# Reshaping a minibinder against a 6-phosphogluconate dehydrogenase family protein

Target sequence: MRIGFIGLGNVGGKLAGSLLRNGFDLTVRDLNEQTVRAFIERGANFGESPKQMVESSDLVITCLPSPAVSAAVMEDQDGILAGMSAGKIWAEMSTTSEAEVIRLGGKVQNLEGEPLDCPVSGGCHRAATGNISIFVGGERSTFDKMLPVLKVLGVASCTQESLVLPLCLRFLQII

Starting minibinder: MIKIDDFRFEDEEDFLIFKKRAKFLKNRKDYENYVIAMIRKDPDNPNGYKEITYDLSEVEIDD

Modelled complex:
């Protein structure tokens, strides 16, 4: 299975790193050139555009910092939708709105692609240890294809210091 | 049908997220072929994972 991974931030970088360690054929893209170079040095391929990444992959994963960035990566001229075709999977691991999940997923389906919604989260005490939960929603046939990849992603560890601290402190400060 | 409030999760926060997502996904008109799942690291097995998976059509949500 050929995998494209777009978004190599704190969470995405850990997830993409887990895929690379487990021997997946990985193509990566991020705006941070130093992060991309580090992945290339570890044997990943460089994605010249989201379109090219979809065309050369069976699965493309997005883990991006905002709904606006996700929409741009999907809908730009050289975006994921421009390279989408039958049987290709798009897995959204970013946090985004219900309306955007439906809207962008619908566009993928209209091109005969297979969308999967895979947001990640961690509890207050588990976020401090870097353990995450992946919450998956989508068509059963798509989920079954993704399951081997999801198992590898599910054992990855991600530390989100800001999530643990603001959630706990915000509750105490409001009271 | 399995009532979502009868589910037993080891982590209450995971349950609340899972329930919220089940409600969200049932708003889709084509949800009857949908799976809802949660996958996480098994704290008792360093290379293991835990999986909770249901056909969304099997899940009953009480508000």

The target is a 6-phosphogluconate dehydrogenase NADP-binding domain-containing protein from Pseudomonadota. The 63-residue binder pairs its first strand with target Ile134 to Gly138, lays a helix across target Phe135, and reaches target Arg140, Phe143 and Lys151 with its second strand. All structures and binding changes here are computational predictions, untested by experiment.

Each candidate adds mutations to the template, the best binder so far, and is compared with it.

## The second strand, the helix and their surroundings

Y49H replaces binder Tyr49, which lies against target Lys151 and hydrogen-bonds to it. The candidate ranks far worse and is dropped. Histidine keeps the contact without the hydrogen bond, the binder shifts, and its Lys41 loses a backbone bond to target Gly154. Tyrosine's longer reach probably helps anchor this edge.

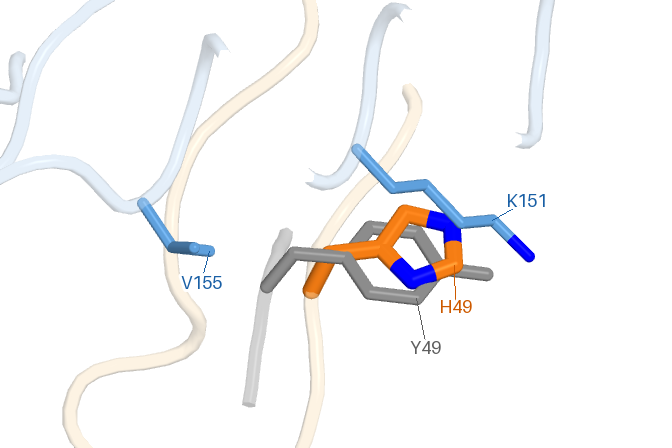
Y49H beside target Lys151 and Val155, with the old side chain gray, the new one orange and target residues blue. Each close-up shows one of several predicted models, with close polar atoms joined by dashes; the text follows the consensus of the predictions, so the two can differ.

F24L changes binder Phe24, a helix residue resting on target Glu98. Predicted binding is essentially unchanged, so the template stays. Leucine also meets Glu98, suggesting that this contact needs no aromatic ring.

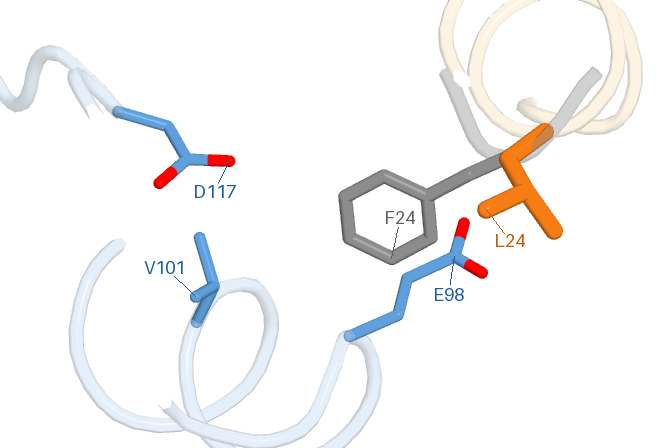
F24L with target Glu98, Val101 and Asp117.

The next candidate combines L25V, Y34R and G48A. Binder Tyr34 covers target Gly138 and Glu139, while binder Leu25 and Gly48 graze target Gly137 and Val155, respectively. The predicted effect is strongly negative, and the set is discarded. No reliable model of the complex emerges, and the damage cannot be assigned to one mutation.

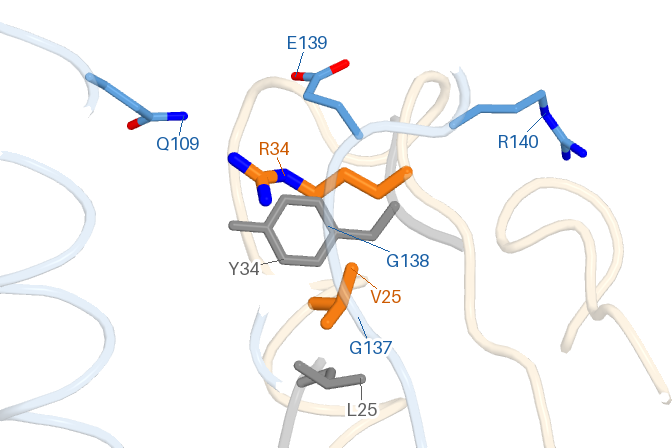
Y34R and L25V near target Gly137, Gly138 and Glu139.

F24Y adds a hydroxyl to the binder ring that meets target Glu98. It ranks about level with the template and is not adopted. Tyrosine preserves the contact, and its hydroxyl appears to add little.

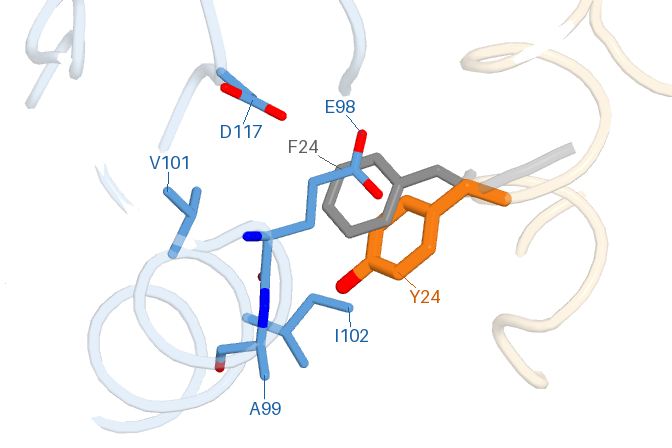
F24Y with target Glu98, Val101 and Ile102.

## The paired strand and its neighbors

N33R alters binder Asn33, a loop residue whose backbone hydrogen-bonds to that of target Arg140. The predicted effect is roughly neutral, leaving the template in place. Arginine keeps the bond and adds a salt bridge to target Glu139. The attraction may only repay the cost of ordering and desolvating a long, charged side chain.

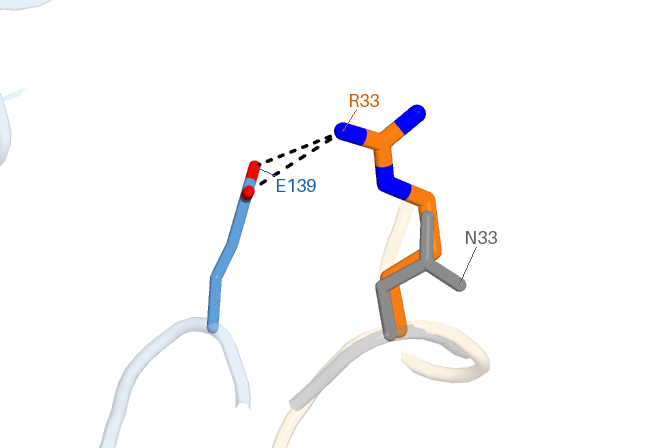
N33R beside target Glu139.

A37F enlarges binder Ala37, which pairs with the backbone of target Val136 and touches target Phe143. This candidate is predicted to bind far worse and is set aside. Its placement is uncertain, but a plausible explanation is that the ring cannot fit where the methyl group sat without forcing the strands apart.

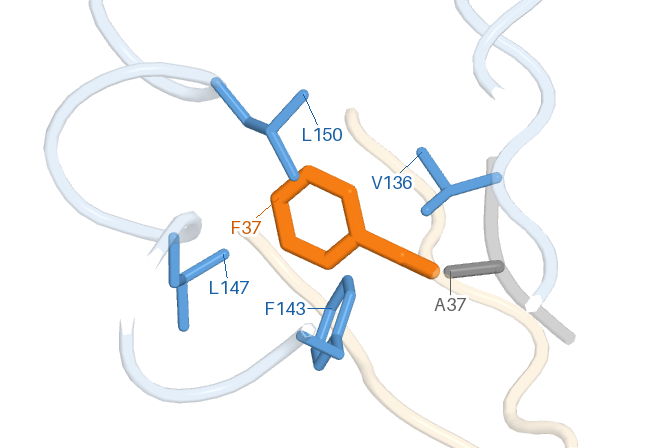
A37F laid onto the template's pose, with target Val136, Phe143, Leu147 and Leu150.

V35Q replaces binder Val35, which bonds to the backbone of target Gly138 and nestles against target Arg140 and Phe143. It comes out far behind in the prediction, so valine stays. The binder docks differently, with Gln35 merely brushing target Leu169. A flexible, polar side chain probably suits the Phe143 surface less than compact, strand-favoring valine.

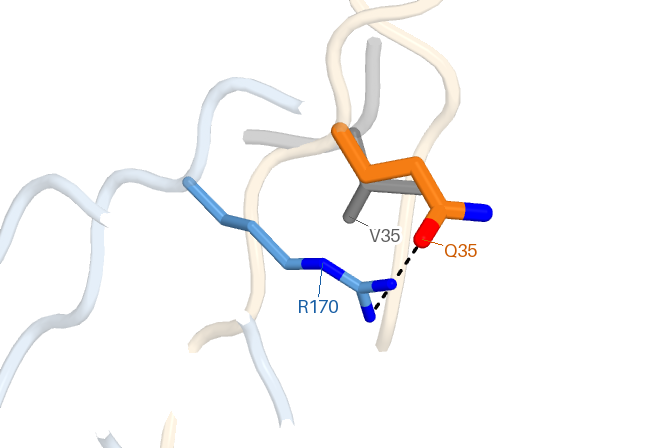
V35Q near target Arg170, with the old binder laid onto the new pose.

F24Y returns alongside R40W and K41T. Binder Phe24 touches target Glu98, and binder Arg40 meets target Ser133 and the similarly charged Arg126. Binder Lys41 contacts target Val155 and bonds to the Gly154 backbone. Predicted binding is greatly reduced, and none is kept. In a shifted pose, Trp40 pairs with the backbone of target Ile132, Thr41 only skims target Asn131, and Tyr24 touches target Glu98 and Ile102. Since F24Y alone is neutral, the strand mutations are the likelier cause.

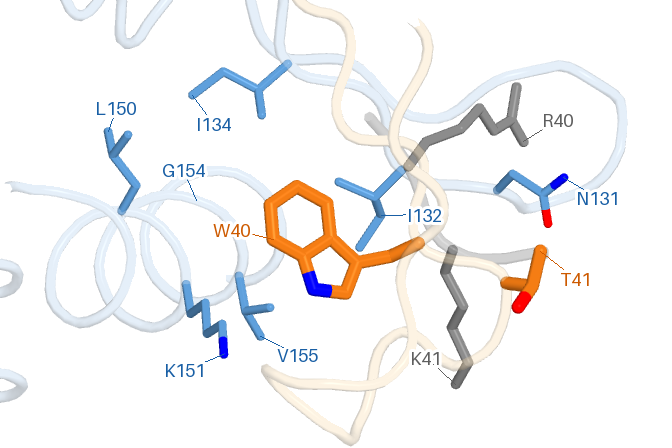
R40W and K41T near target Asn131, Ile132 and Val155, with the old binder laid onto the new pose.

E13V, F24H and I39V come together. Binder Glu13 touches target Gly123 and bonds to the Cys124 backbone, while binder Phe24 meets target Glu98. Binder Ile39 pairs with target Ile134 and contacts Leu150. The combination ranks far worse and is rejected. Without a dependable pose, losing a polar contact cannot be distinguished from losing hydrophobic bulk.

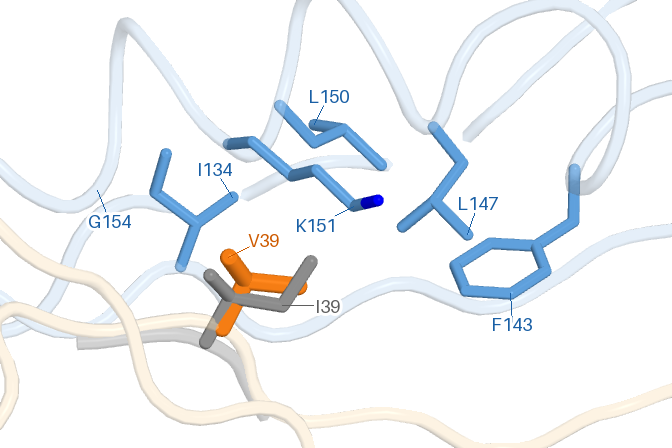
I39V among target Ile134, Leu150 and Lys151.

Another candidate carries D14W, K41M and Y49Q. Binder Asp14 forms a salt bridge with target Arg126, hydrogen-bonds to target Ser133 and touches Phe135. Binder Lys41 and Tyr49 bond to target Gly154 and Lys151, respectively. The predicted effect is sharply negative, and the template stands. The binder cannot be placed reliably. Tryptophan cannot reproduce aspartate's salt bridge, though any of the mutations could contribute.

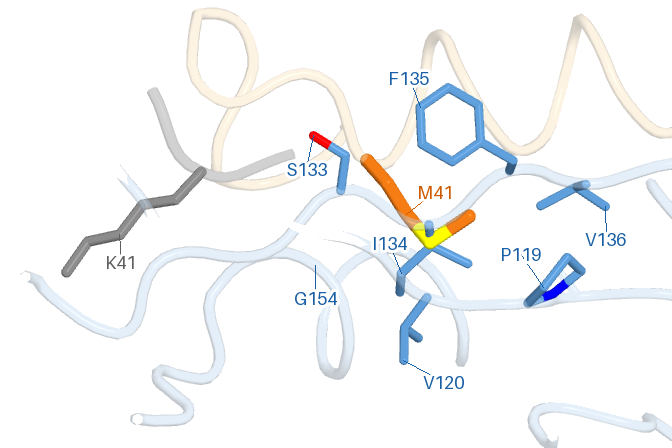
K41M laid onto the template's pose, with target Ser133, Ile134 and Gly154.

## The helix face and flanking positions

R21K changes binder Arg21, which forms a salt bridge with target Asp117 and leans on target Pro119 and Phe135. Predicted binding is improved, and this candidate becomes the template. Lysine keeps the bridge and the Phe135 contact while trading Pro119 for target Val136, and binder Glu51 now meets target Leu147. The slimmer cation may let the binder settle more comfortably.

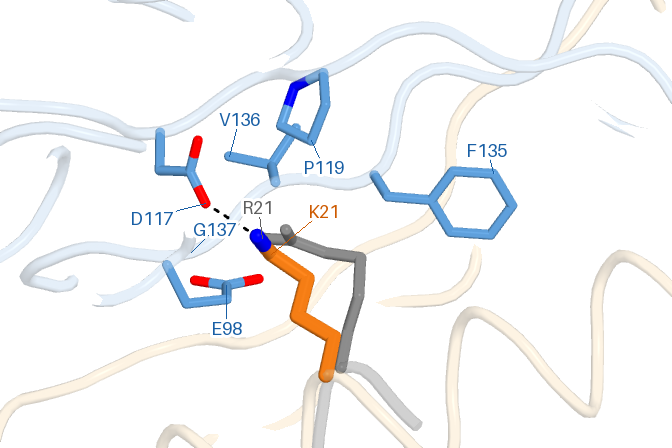
R21K with target Asp117, Pro119, Phe135 and Val136.

Y31S, N33K and E51L are tested on that template. Binder Tyr31 has no stable partner, Asn33 bonds to the backbone of target Arg140, and Glu51 touches target Leu147. The candidate comes out ahead in the prediction, and all three mutations carry forward. Ser31 remains free, Lys33 keeps the backbone bond, and Leu51 lightly brushes target Phe143 and Leu147.

Elsewhere, the helix gains contacts with target Val101 and Gly137, and binder Asp30 no longer sits close to negatively charged target Glu139, although some packing on target Leu150 and Phe143 is lost. Reduced repulsion, or removing a charge beside Leu147, may help, but no single mutation can take the credit.

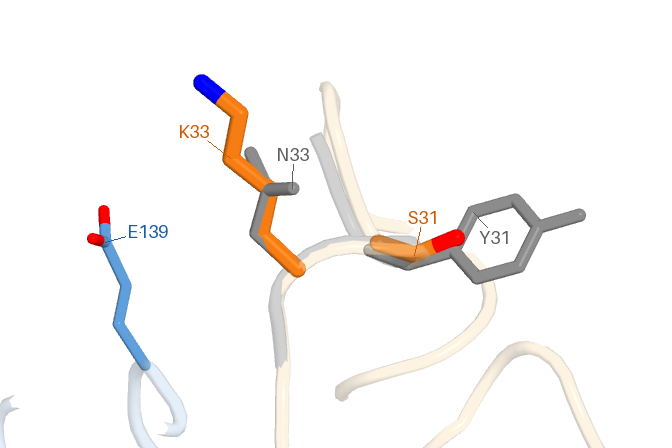
N33K and Y31S with target Glu139.

F18Y adds a hydroxyl to binder Phe18, which sits against target Phe135. The result is predicted to bind much worse, so phenylalanine remains. Tyrosine still meets Phe135, while other contacts rearrange, including the loss of binder Lys21's contact with target Val136. These changes do not clearly explain the drop; burying a polar group may be costly.

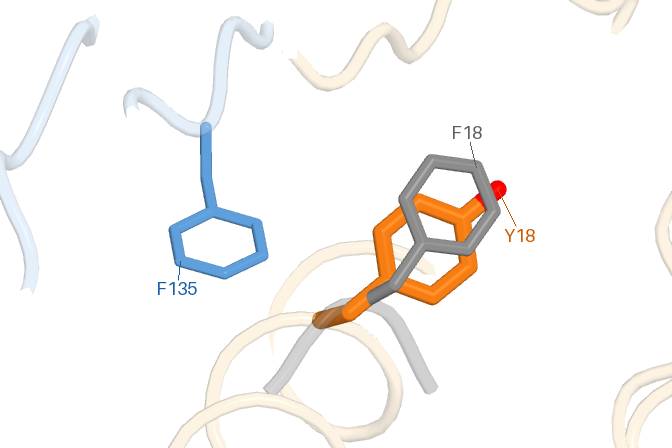
F18Y beside target Phe135.

F18Y is next joined by R28Q and K41P. Binder Phe18 rests on target Phe135, Arg28 grazes target Val101 and Ile102, and Lys41 holds target Gly154 and Val155. The trio ranks far worse and is dropped. Tyr18 retains its partner, Gln28 lies against Ile102, and Pro41 meets target Ser157 and Cys158, losing the Gly154 bond. Proline lacks a backbone NH for strand pairing, but F18Y alone could account for the outcome.

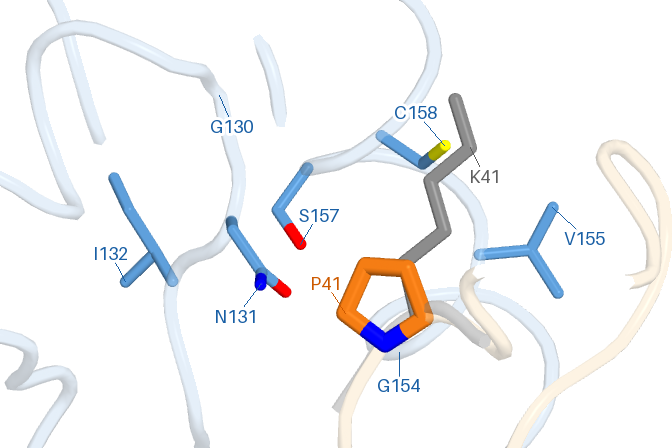
K41P with target Gly154, Val155, Ser157 and Cys158.

## The start of the helix and the first strand

E13D, I17L and Y34N span both elements. Binder Glu13 now bonds to the backbone of target Gly123, Ile17 touches target Phe135, and Tyr34 covers target Gly138 and Glu139. Predicted binding is severely reduced, and the template is retained. Leu17 still meets Phe135, but Asp13 has no lasting partner, Asn34 keeps only Gly138, and binder Tyr49 loses its hydrogen bond to target Lys151. The shorter side chains may lack the necessary reach, though their effects are not separated.

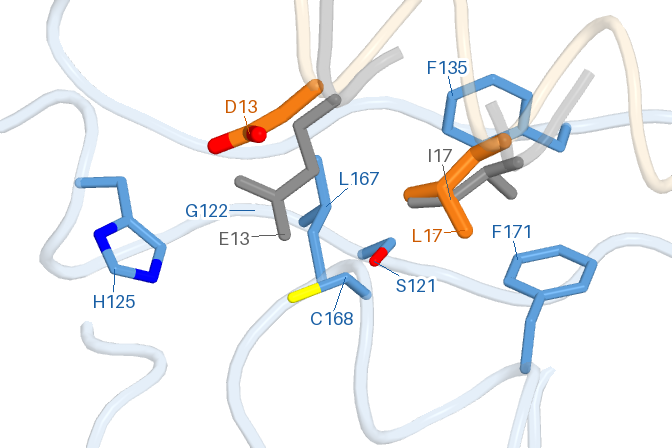
I17L and E13D near target Gly122, His125 and Phe135.

I36V trims binder Ile36, which scarcely reaches target Val136. It ranks about the same and is not taken forward. Valine makes equally slight contact, so the missing carbon probably contributes little.

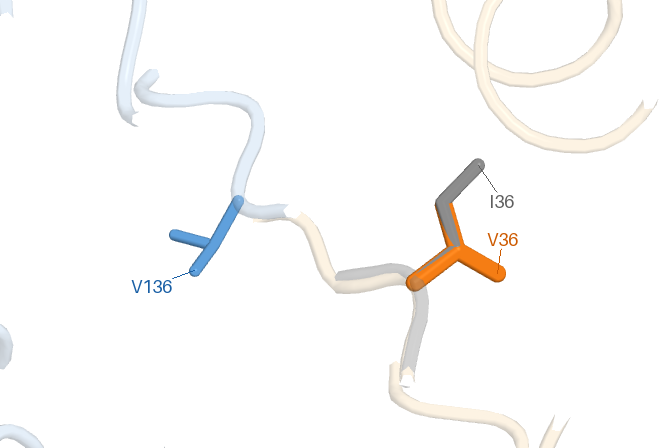
I36V beside target Val136.

## The whole interface

The best design carries R21K, Y31S, N33K and E51L. It is predicted to bind better than the starting binder, with a confidently modelled interface.

Its sequence: MIKIDDFRFEDEEDFLIFKKKAKFLKNRKDSEKYVIAMIRKDPDNPNGYKLITYDLSEVEIDD

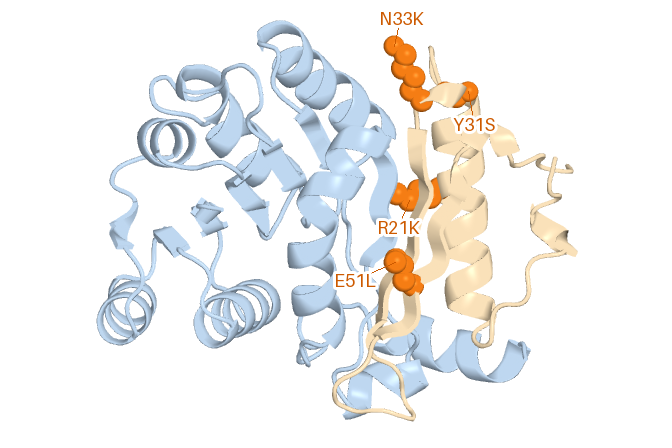
The final complex, with the target pale blue, the binder pale orange and the mutated side chains as orange spheres.

The predictions favor a binder strand that pairs with the target backbone through Val35, Ala37, Ile39 and Lys41, with a compact hydrophobic side chain at 35 and a small one at 37. On the helix, Ile17 and Phe18 supply nonpolar cover for target Phe135, acidic Asp14 faces target Arg126, and lysine at 21 is preferred to arginine opposite target Asp117. Binder Tyr49 provides the reach to hydrogen-bond with target Lys151.

Binder position 24 tolerates leucine or tyrosine, 33 accepts a positive charge, and 36 accepts valine. The predictions argue against a bulky ring at 37, glutamine at 35, a hydroxyl on Phe18 and histidine at 49. Shortening Glu13 or Tyr34, or replacing Asp14, Arg40 or Lys41, also looks risky, although that evidence comes only from combined mutations.